An arginine sits among prolines, glycines and glutamates on a loop-rich patch of ribonuclease H from Idiomarina loihiensis, offering both a positive charge and a long stem to pack against. That patch is the target site for a nanobody, which we follow one edit at a time. All the structures and binding effects here are predicted by computer, and none has been measured.

Target sequence: MSNSKTVHLYTDGSCLGNPGPGGYGAVLEYGKHHKELSQGYRLTTNNRMEMLATIAGLRELKRSCHVILTTDSQYVKQGVEQWMHRWKQNGWRTSARKAVKNKDLWQQLDEEVNRHKVEWKWIKGHSGHKQNERCDELARDAATREPMLEDEGFGGE

Starting nanobody: QVQLVESGGGSVQAGGSLRLSCAASGRTDSIDWMAWFRQAPGKERENVAVIYIRKERTYYAESVKGRFTISRDNAKNTVYLQMNSLKPEDTAVYYCAAVGLEERPGGGPTATLYWGQGTQVTVSS

Structure prediction before any mutation:
């Protein structure tokens, strides 16, 4: 099994009302292994759930891995491709010297990404990818089930 | 099920004040939190303020912080939005929302988001 060290991570978030009840779903695949993660939150945003899906999925990996991470999140895409480079250099401040929106999760994402070799695969939402469709199902179910966690960082924007 | 009815909307001059009310009925013991949203013409609906029913916790959108206050009267299952120092930019339809935690057959509770019909607020310069 010459290529068994590559992990595929699929992620999605969901939020009713936005802000509102939300949840994330993640699917990890490694060789023949398949693992699903989900968690619901009482009051959060869609963007925070998209970020948490990514963080939780990467955090599940206990060793440094090559990770192909597939998501349809434009917010995560813009952060990873454009915003985080600048924020890391300027101490996580906007040009107006105010705290970066969702700073708590961006810092956690940066930490987890640096633990692994992450190759990002950006997809269009509802594009027929089975694993991302499964993540969407997990996220929507988690958004409604009890008990739901508190998103302690919500409202710090 | 939960039903939400807004009242208190209307027209006011810039700098004025209005107080919105949202009365909840039905399965009100299931409500976890209530909120106000607004939708201006040609814009997406946005959150204005949130109040937890069982906690001393509130949230405000940055654009209204310091000007709007969300509060509740537990005895009447009513949430209020006190809007002070109103600006033309506050013109919108204001919607009450609530999340109810309702039991499903054979399982634990599920969260349902309920909406009111909306009430118009118009702020003229």
């Amino acid at each position: 099994m010459s290529n068994s060290k590559t992990v595929h991570l699929y992620t999605d978030g969901s939020c009713l009302g936005n802000p509102g009840p939300g949840g994330y779903g993640a699917v990890l695949e490694y060789g023949k292994h398949h693992k699903e993660l989900s968690q619901g939150y009482r009051l959060t945003t869609n963007n925070r759930m998209e970020m948490l899906a990514t963080i939780a999925g990467l955090r599940e990996l206990k060793r440094s891995c090559h990770v192909i991470l597939t998501t349809d999140s434009q917010y995560v895409k813009q952060g990873v491709e454009q915003w985080m480079h600048r924020w890391k250099q300027n101490g996580w401040r906007t040009s107006a010297r105010k705290a970066v929106k969702n700073k708590d999760l961006w810092q956690q994402l940066d930490e987890e990404v640096n633990r692994h070799k992450v190759e990002w695969k950006w997809i269009k939402g509802h594009s027929g990818h089975k694993q991302n469709e499964r993540c969407d199902e997990l996220a929507r179910d988690a958004a409604t089930r009890e008990p739901m966690l508190e998103d302690e960082g919500f409202g710090g924007e | 099920q939960v039903q939400l009815v807004e009242s208190g909307g209307g027209s006011v001059q810039a700098g004025g004040s209005l107080r919105l009310s949202c009365a909840a009925s039905g399965r009100t013991d299931s409500i976890d939190w209530m909120a106000w949203f607004r939708q201006a013409p040609g814009k997406e609906r946005e959150n204005v303020a949130v109040i937890y029913i069982r906690k001393e916790r509130t949230y405000y959108a940055e654009s209204v912080k310091g000007r709007f206050t969300i509060s509740r009267d537990n005895a009447k299952n009513t949430v209020y939005l006190q809007m002070n120092s109103l600006k033309p930019e506050d013109t919108a339809v204001y919607y009450c929302a609530a999340v109810g935690l309702e039991e499903r057959p054979g399982g634990g509770p599920t969260a349902t988001l309920y909406w009111g019909q909306g009430t118009q607020v118009t702020v003229s310069s």

Numbering runs sequentially along each chain, without an antibody scheme. Each variant is built on the running best, initially the starting nanobody, and compared with it.

Asp32Ser edits a CDR1 aspartate that forms a salt bridge with that arginine, the target's Arg42. Predicted affinity is lower, so Asp32 stays. The variant has no reliable pose to inspect, but neutral serine presumably cannot replace the charge pairing.

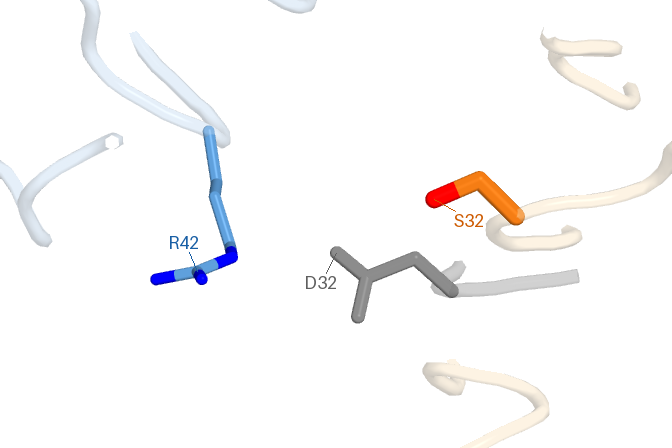
Asp32Ser beside target Arg42, with the old side chain gray, the new one orange and the target's residues blue. Dashes in these pictures mark polar contacts in a single prediction; the discussion ignores those that don't recur across predictions.

In CDR2, Tyr59Asp replaces a ring that rests against the target's Phe154 and Gly155. The variant comes out behind in the prediction and is dropped. Its placement is uncertain, though a short, charged side chain is probably a poor cover for a phenylalanine.

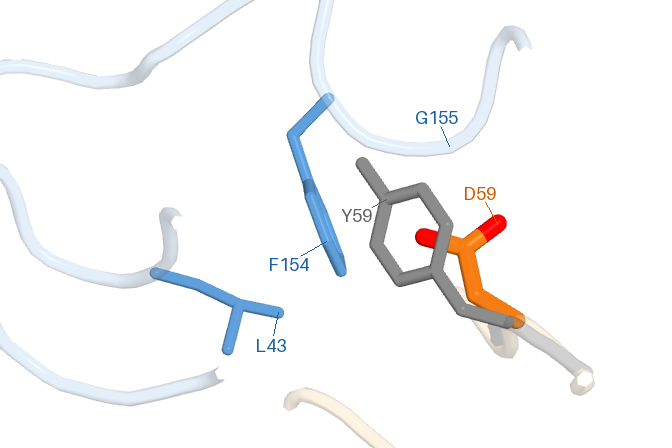
Tyr59Asp laid onto the earlier design's pose, with target Leu43, Phe154 and Gly155.

Val99Leu lengthens a CDR3 side chain that touches the target's Pro21. It outperforms the starting design in silico and becomes the running best. Leucine keeps the proline contact and also reaches target Arg42, so its extra carbon likely buries more surface.

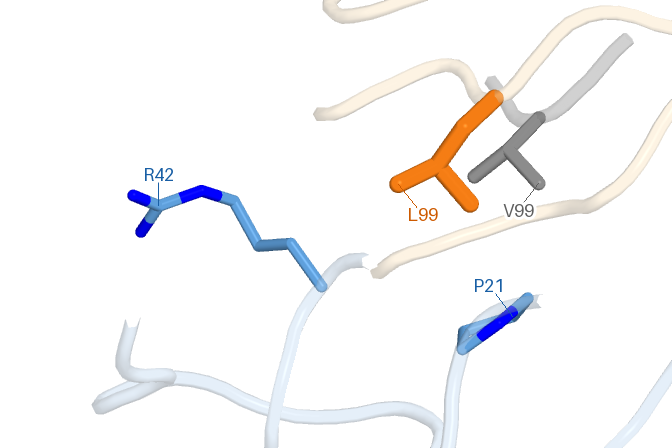
Val99Leu with target Pro21 and Arg42.

Tyr52Phe removes the hydroxyl from a CDR2 ring lying against the target's Leu43. Predicted affinity is lower, and the edit is set aside. Phenylalanine still meets Leu43, while the binder's Trp33 loses contact with target Gly20. The hydroxyl bonds to target Glu150 in the starting model but not in the running best, making that bond a doubtful explanation.

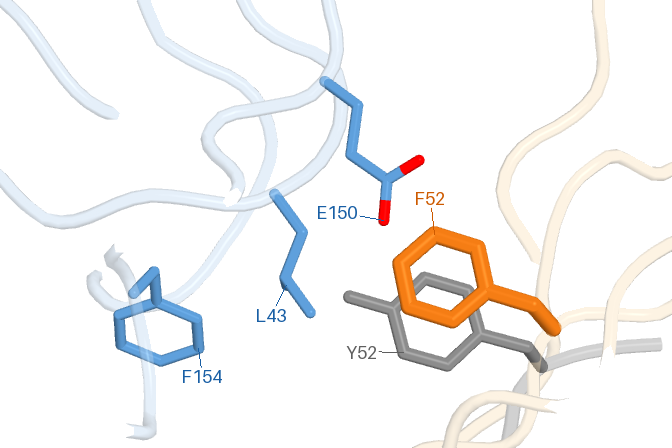
Tyr52Phe with target Leu43, Glu150 and Phe154.

Arg57Glu reverses a CDR2 charge that pairs with the target's Glu150 and Glu152. This variant comes out far behind in the prediction, so arginine remains. No dependable pose emerges; the likely trouble is that an acid facing two acids turns attraction into repulsion.

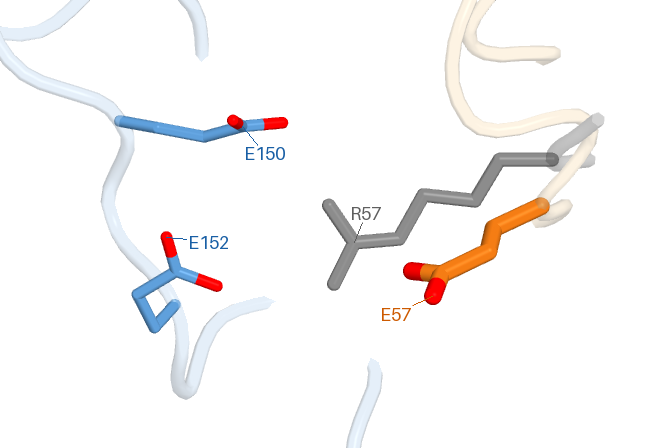
Arg57Glu with target Glu150 and Glu152.

Pro109Tyr changes a CDR3 proline that leans on the target's Glu146 and shares a backbone hydrogen bond with it. Predicted affinity is much higher, and the edit joins Val99Leu in the running best. Tyrosine preserves both interactions, lies against target Met148 and hydrogen-bonds to its backbone. This wider footprint seems to outweigh a new close approach of like charges, binder Arg104 and target Arg145.

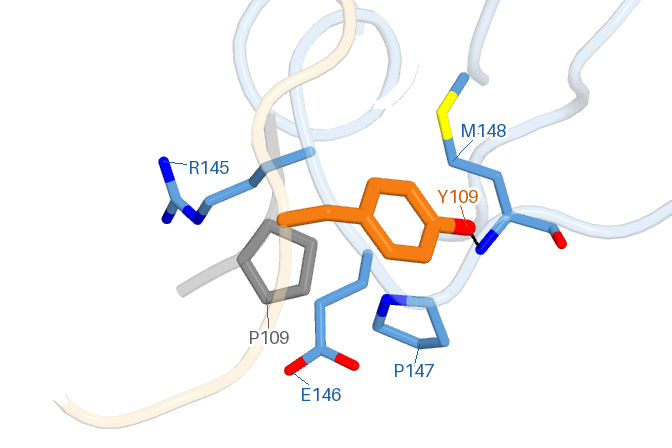
Pro109Tyr with target Arg145, Glu146, Pro147 and Met148.

Tyr59Met puts a flexible chain in place of the ring on the target's Phe154 and Gly155. It underperforms badly in silico and is discarded. Methionine touches both residues plus target Leu43, but the binder's Tyr109 loses its hold on target Met148. Taken with the aspartate variant, this suggests that position 59 benefits from a flat, rigid ring.

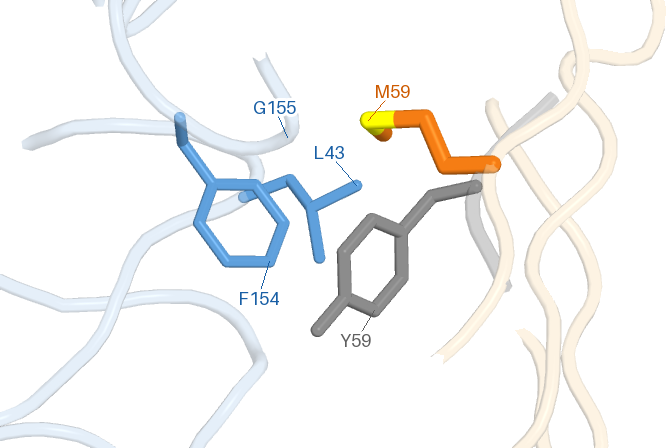
Tyr59Met with target Leu43, Phe154 and Gly155.

Leu99Lys introduces a charge where leucine contacts the target's Pro21 and Arg42. Predicted affinity is much lower, and leucine is kept. The binding geometry is unresolved, but lysine would plausibly pay for shedding water beside a proline and for approaching another positive charge.

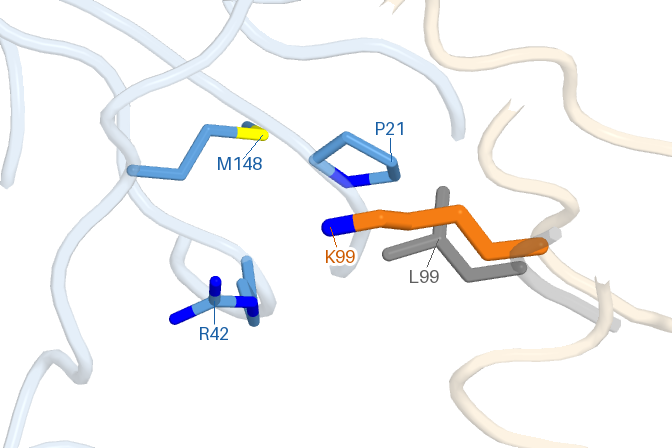
Leu99Lys with target Pro21, Arg42 and Met148.

Tyr52Phe returns, now in a binder carrying Tyr109, with the old ring still against the target's Leu43. It again comes out behind in the prediction and is dropped. The Leu43 contact survives, but binder Trp33 parts from target Pro21, and binder Lys55 sits near the like-charged target Arg42. Both phenylalanine variants cost Trp33 some packing, which hints at an indirect effect.

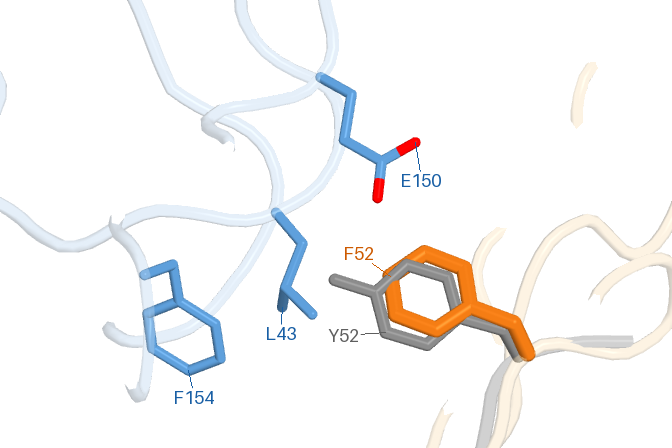
Tyr52Phe in the Tyr109-bearing binder, with target Leu43, Glu150 and Phe154.

Leu113Ile shifts the branch point of a CDR3 side chain nestled against the target's Leu16 and Pro21. The variant underperforms by a wide margin in silico, so leucine stays. Isoleucine keeps both partners, and binder Asp32 and Leu101 gain packing against target Arg42. However, binder Tyr109 loses its backbone bond to target Glu146 and its contacts with Met148. Branching nearer the backbone may reposition CDR3.

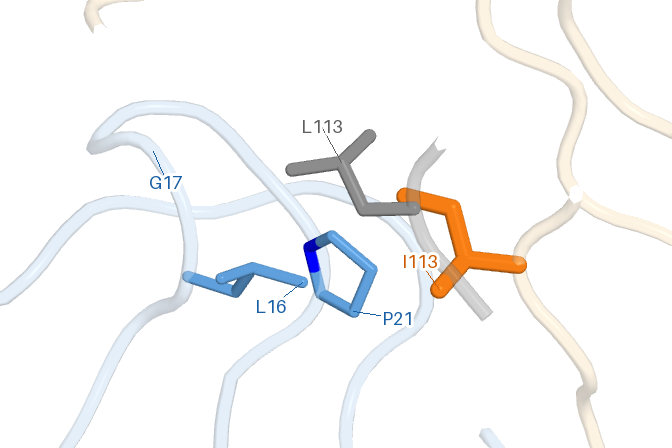
Leu113Ile with target Leu16, Gly17 and Pro21.

Leu99Tyr brings an aromatic ring to the spot where leucine meets the target's Pro21 and Arg42. It comes out far behind in the prediction and is not kept. Without a trustworthy pose the cause is a guess, but a space that suits leucine may be too tight for tyrosine.

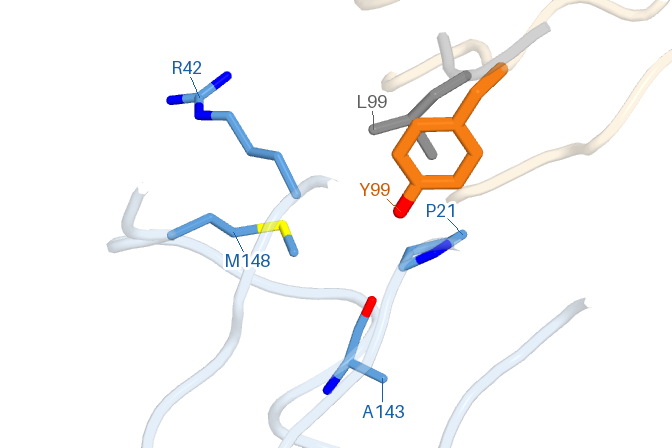
Leu99Tyr with target Pro21, Arg42, Ala143 and Met148.

Tyr52Ile trades the ring on the target's Leu43 for a compact, branched side chain. Predicted affinity is higher, making this the running best. Isoleucine holds on to Leu43, and binder Lys55 now lies against target Glu150. On the other hand, binder Arg54 nears target Arg42, and binder Arg57 loses a hydrogen bond to the backbone of target Phe154. These mixed changes give no clear cause, though isoleucine may fit here more easily than either ring.

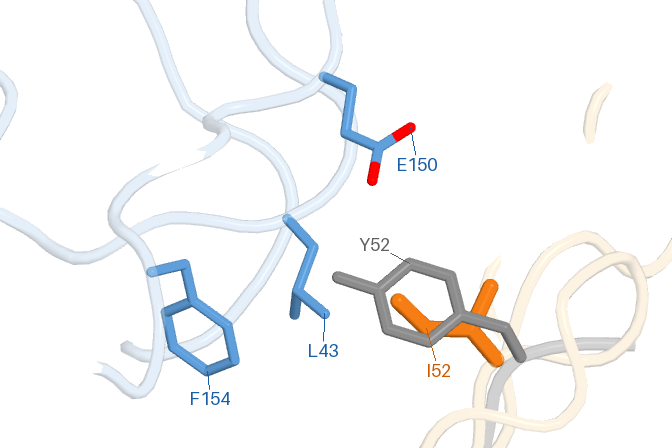
Tyr52Ile with target Leu43, Glu150 and Phe154.

Tyr109Val shrinks the residue that covers the target's Glu146 and Met148 and bonds to the Glu146 backbone. It underperforms in silico, leaving tyrosine in place. Valine only grazes target Thr144, Arg145 and Glu146, and binder Ala111 loses touch with Met148. Like proline, valine is probably too short to span this surface.

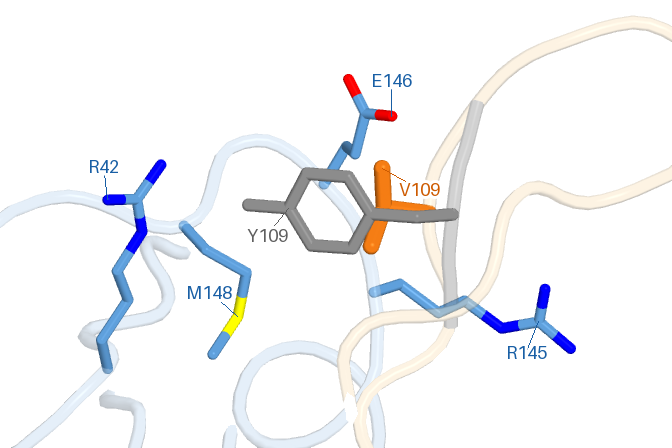
Tyr109Val with target Arg42, Arg145, Glu146 and Met148.

Leu113Tyr enlarges the side chain that sits on the target's Leu16 and Pro21. Predicted affinity is far lower, and the edit is rejected. Tyrosine contacts target Leu16 and Gly17 and hydrogen-bonds to the Pro19 backbone, but leaves Pro21. Binder Phe37, Lys55 and Leu99 respectively lose packing on target Gly17, a salt bridge to Glu150 and packing on Arg42. The ring appears to make room for itself at the expense of the wider interface.

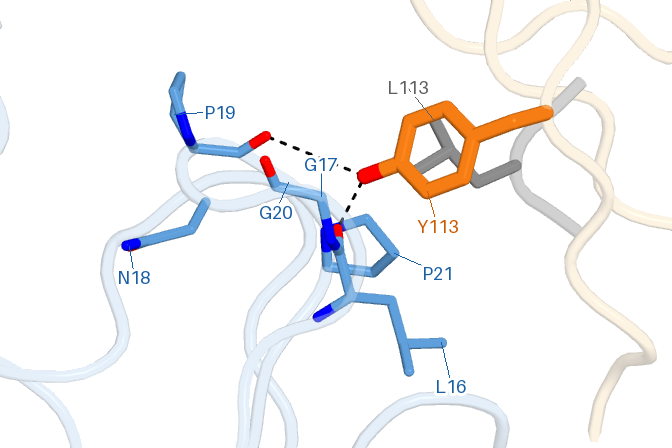
Leu113Tyr with the target loop from Leu16 to Pro21.

Val50Leu adds a carbon to a CDR2 residue in contact with the target's Leu43. The variant comes out behind in the prediction, so valine is retained. Leucine touches the same partner, while binder Lys55 stops packing against target Glu150. The extra bulk may nudge the loop without gaining anything.

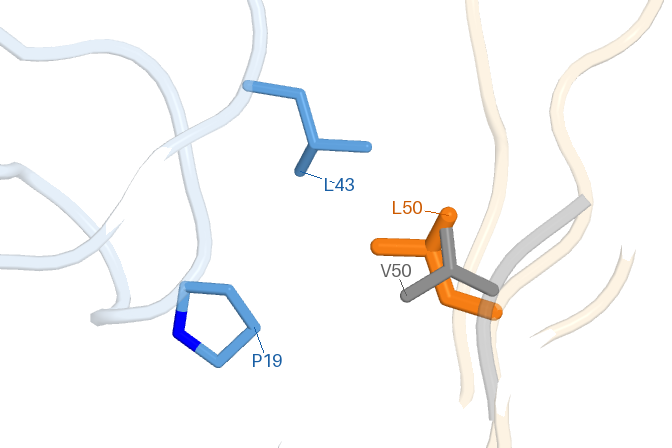
Val50Leu with target Pro19 and Leu43.

Gly108Asp gives a side chain to a CDR3 glycine that just brushes the target's Glu146. It underperforms heavily in silico, and glycine stays. Aspartate finds no lasting partner, and neighboring binder Tyr109 slips off target Met148. Repulsion from Glu146 or reduced backbone freedom could be responsible.

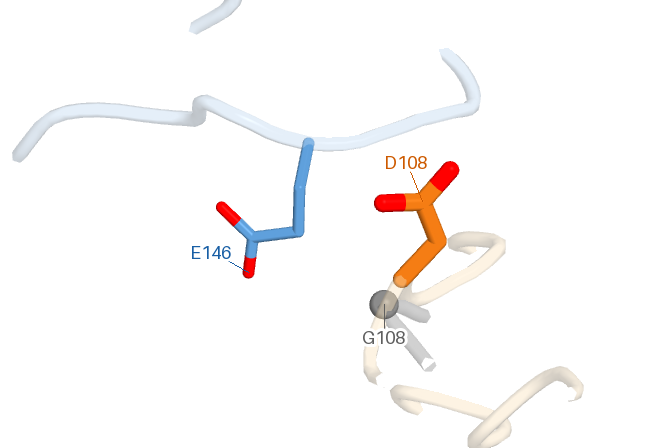
Gly108Asp with target Glu146.

The best design overall is Tyr52Ile + Val99Leu + Pro109Tyr. Its predicted affinity is much higher than the starting nanobody's, and its interface is modelled with confidence.

Final nanobody: QVQLVESGGGSVQAGGSLRLSCAASGRTDSIDWMAWFRQAPGKERENVAVIIIRKERTYYAESVKGRFTISRDNAKNTVYLQMNSLKPEDTAVYYCAALGLEERPGGGYTATLYWGQGTQVTVSS

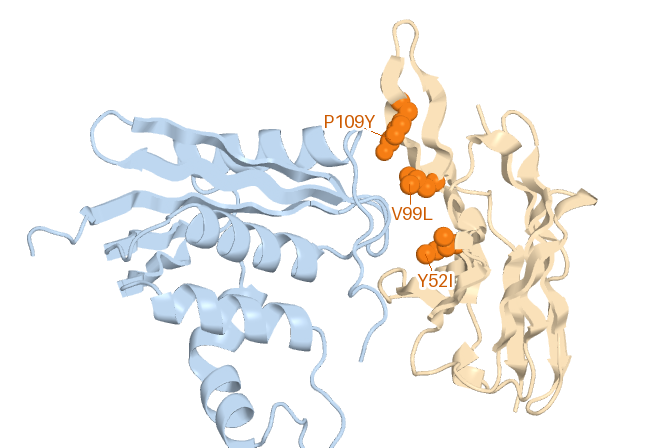
The final complex, with the target pale blue, the binder pale orange and the side chains that differ from the start as orange spheres.

Against this target, the predictions favor a binder that matches the site's charges: an aspartate at position 32 for target Arg42, and an arginine at 57 for the acidic patch around target Glu150. They favor tyrosine at 59, against target Phe154 and Gly155, and at 109, across target Glu146 and Met148. Binder Trp33 and Ala111 add packing and hydrogen bonds to the target's backbone, although no variant tests them.

Elsewhere the preference is for closely sized aliphatic side chains: leucines at binder positions 99 and 113 around target Pro21, and valine at 50 and isoleucine at 52 against target Leu43. The predictions argue against acids at 57, 59 or 108, lysine at 99, tyrosine at 99 or 113, and phenylalanine at 52. Even mild edits at 50 or 113 deserve caution, because a side chain can keep its own partners in the model while contacts elsewhere come apart.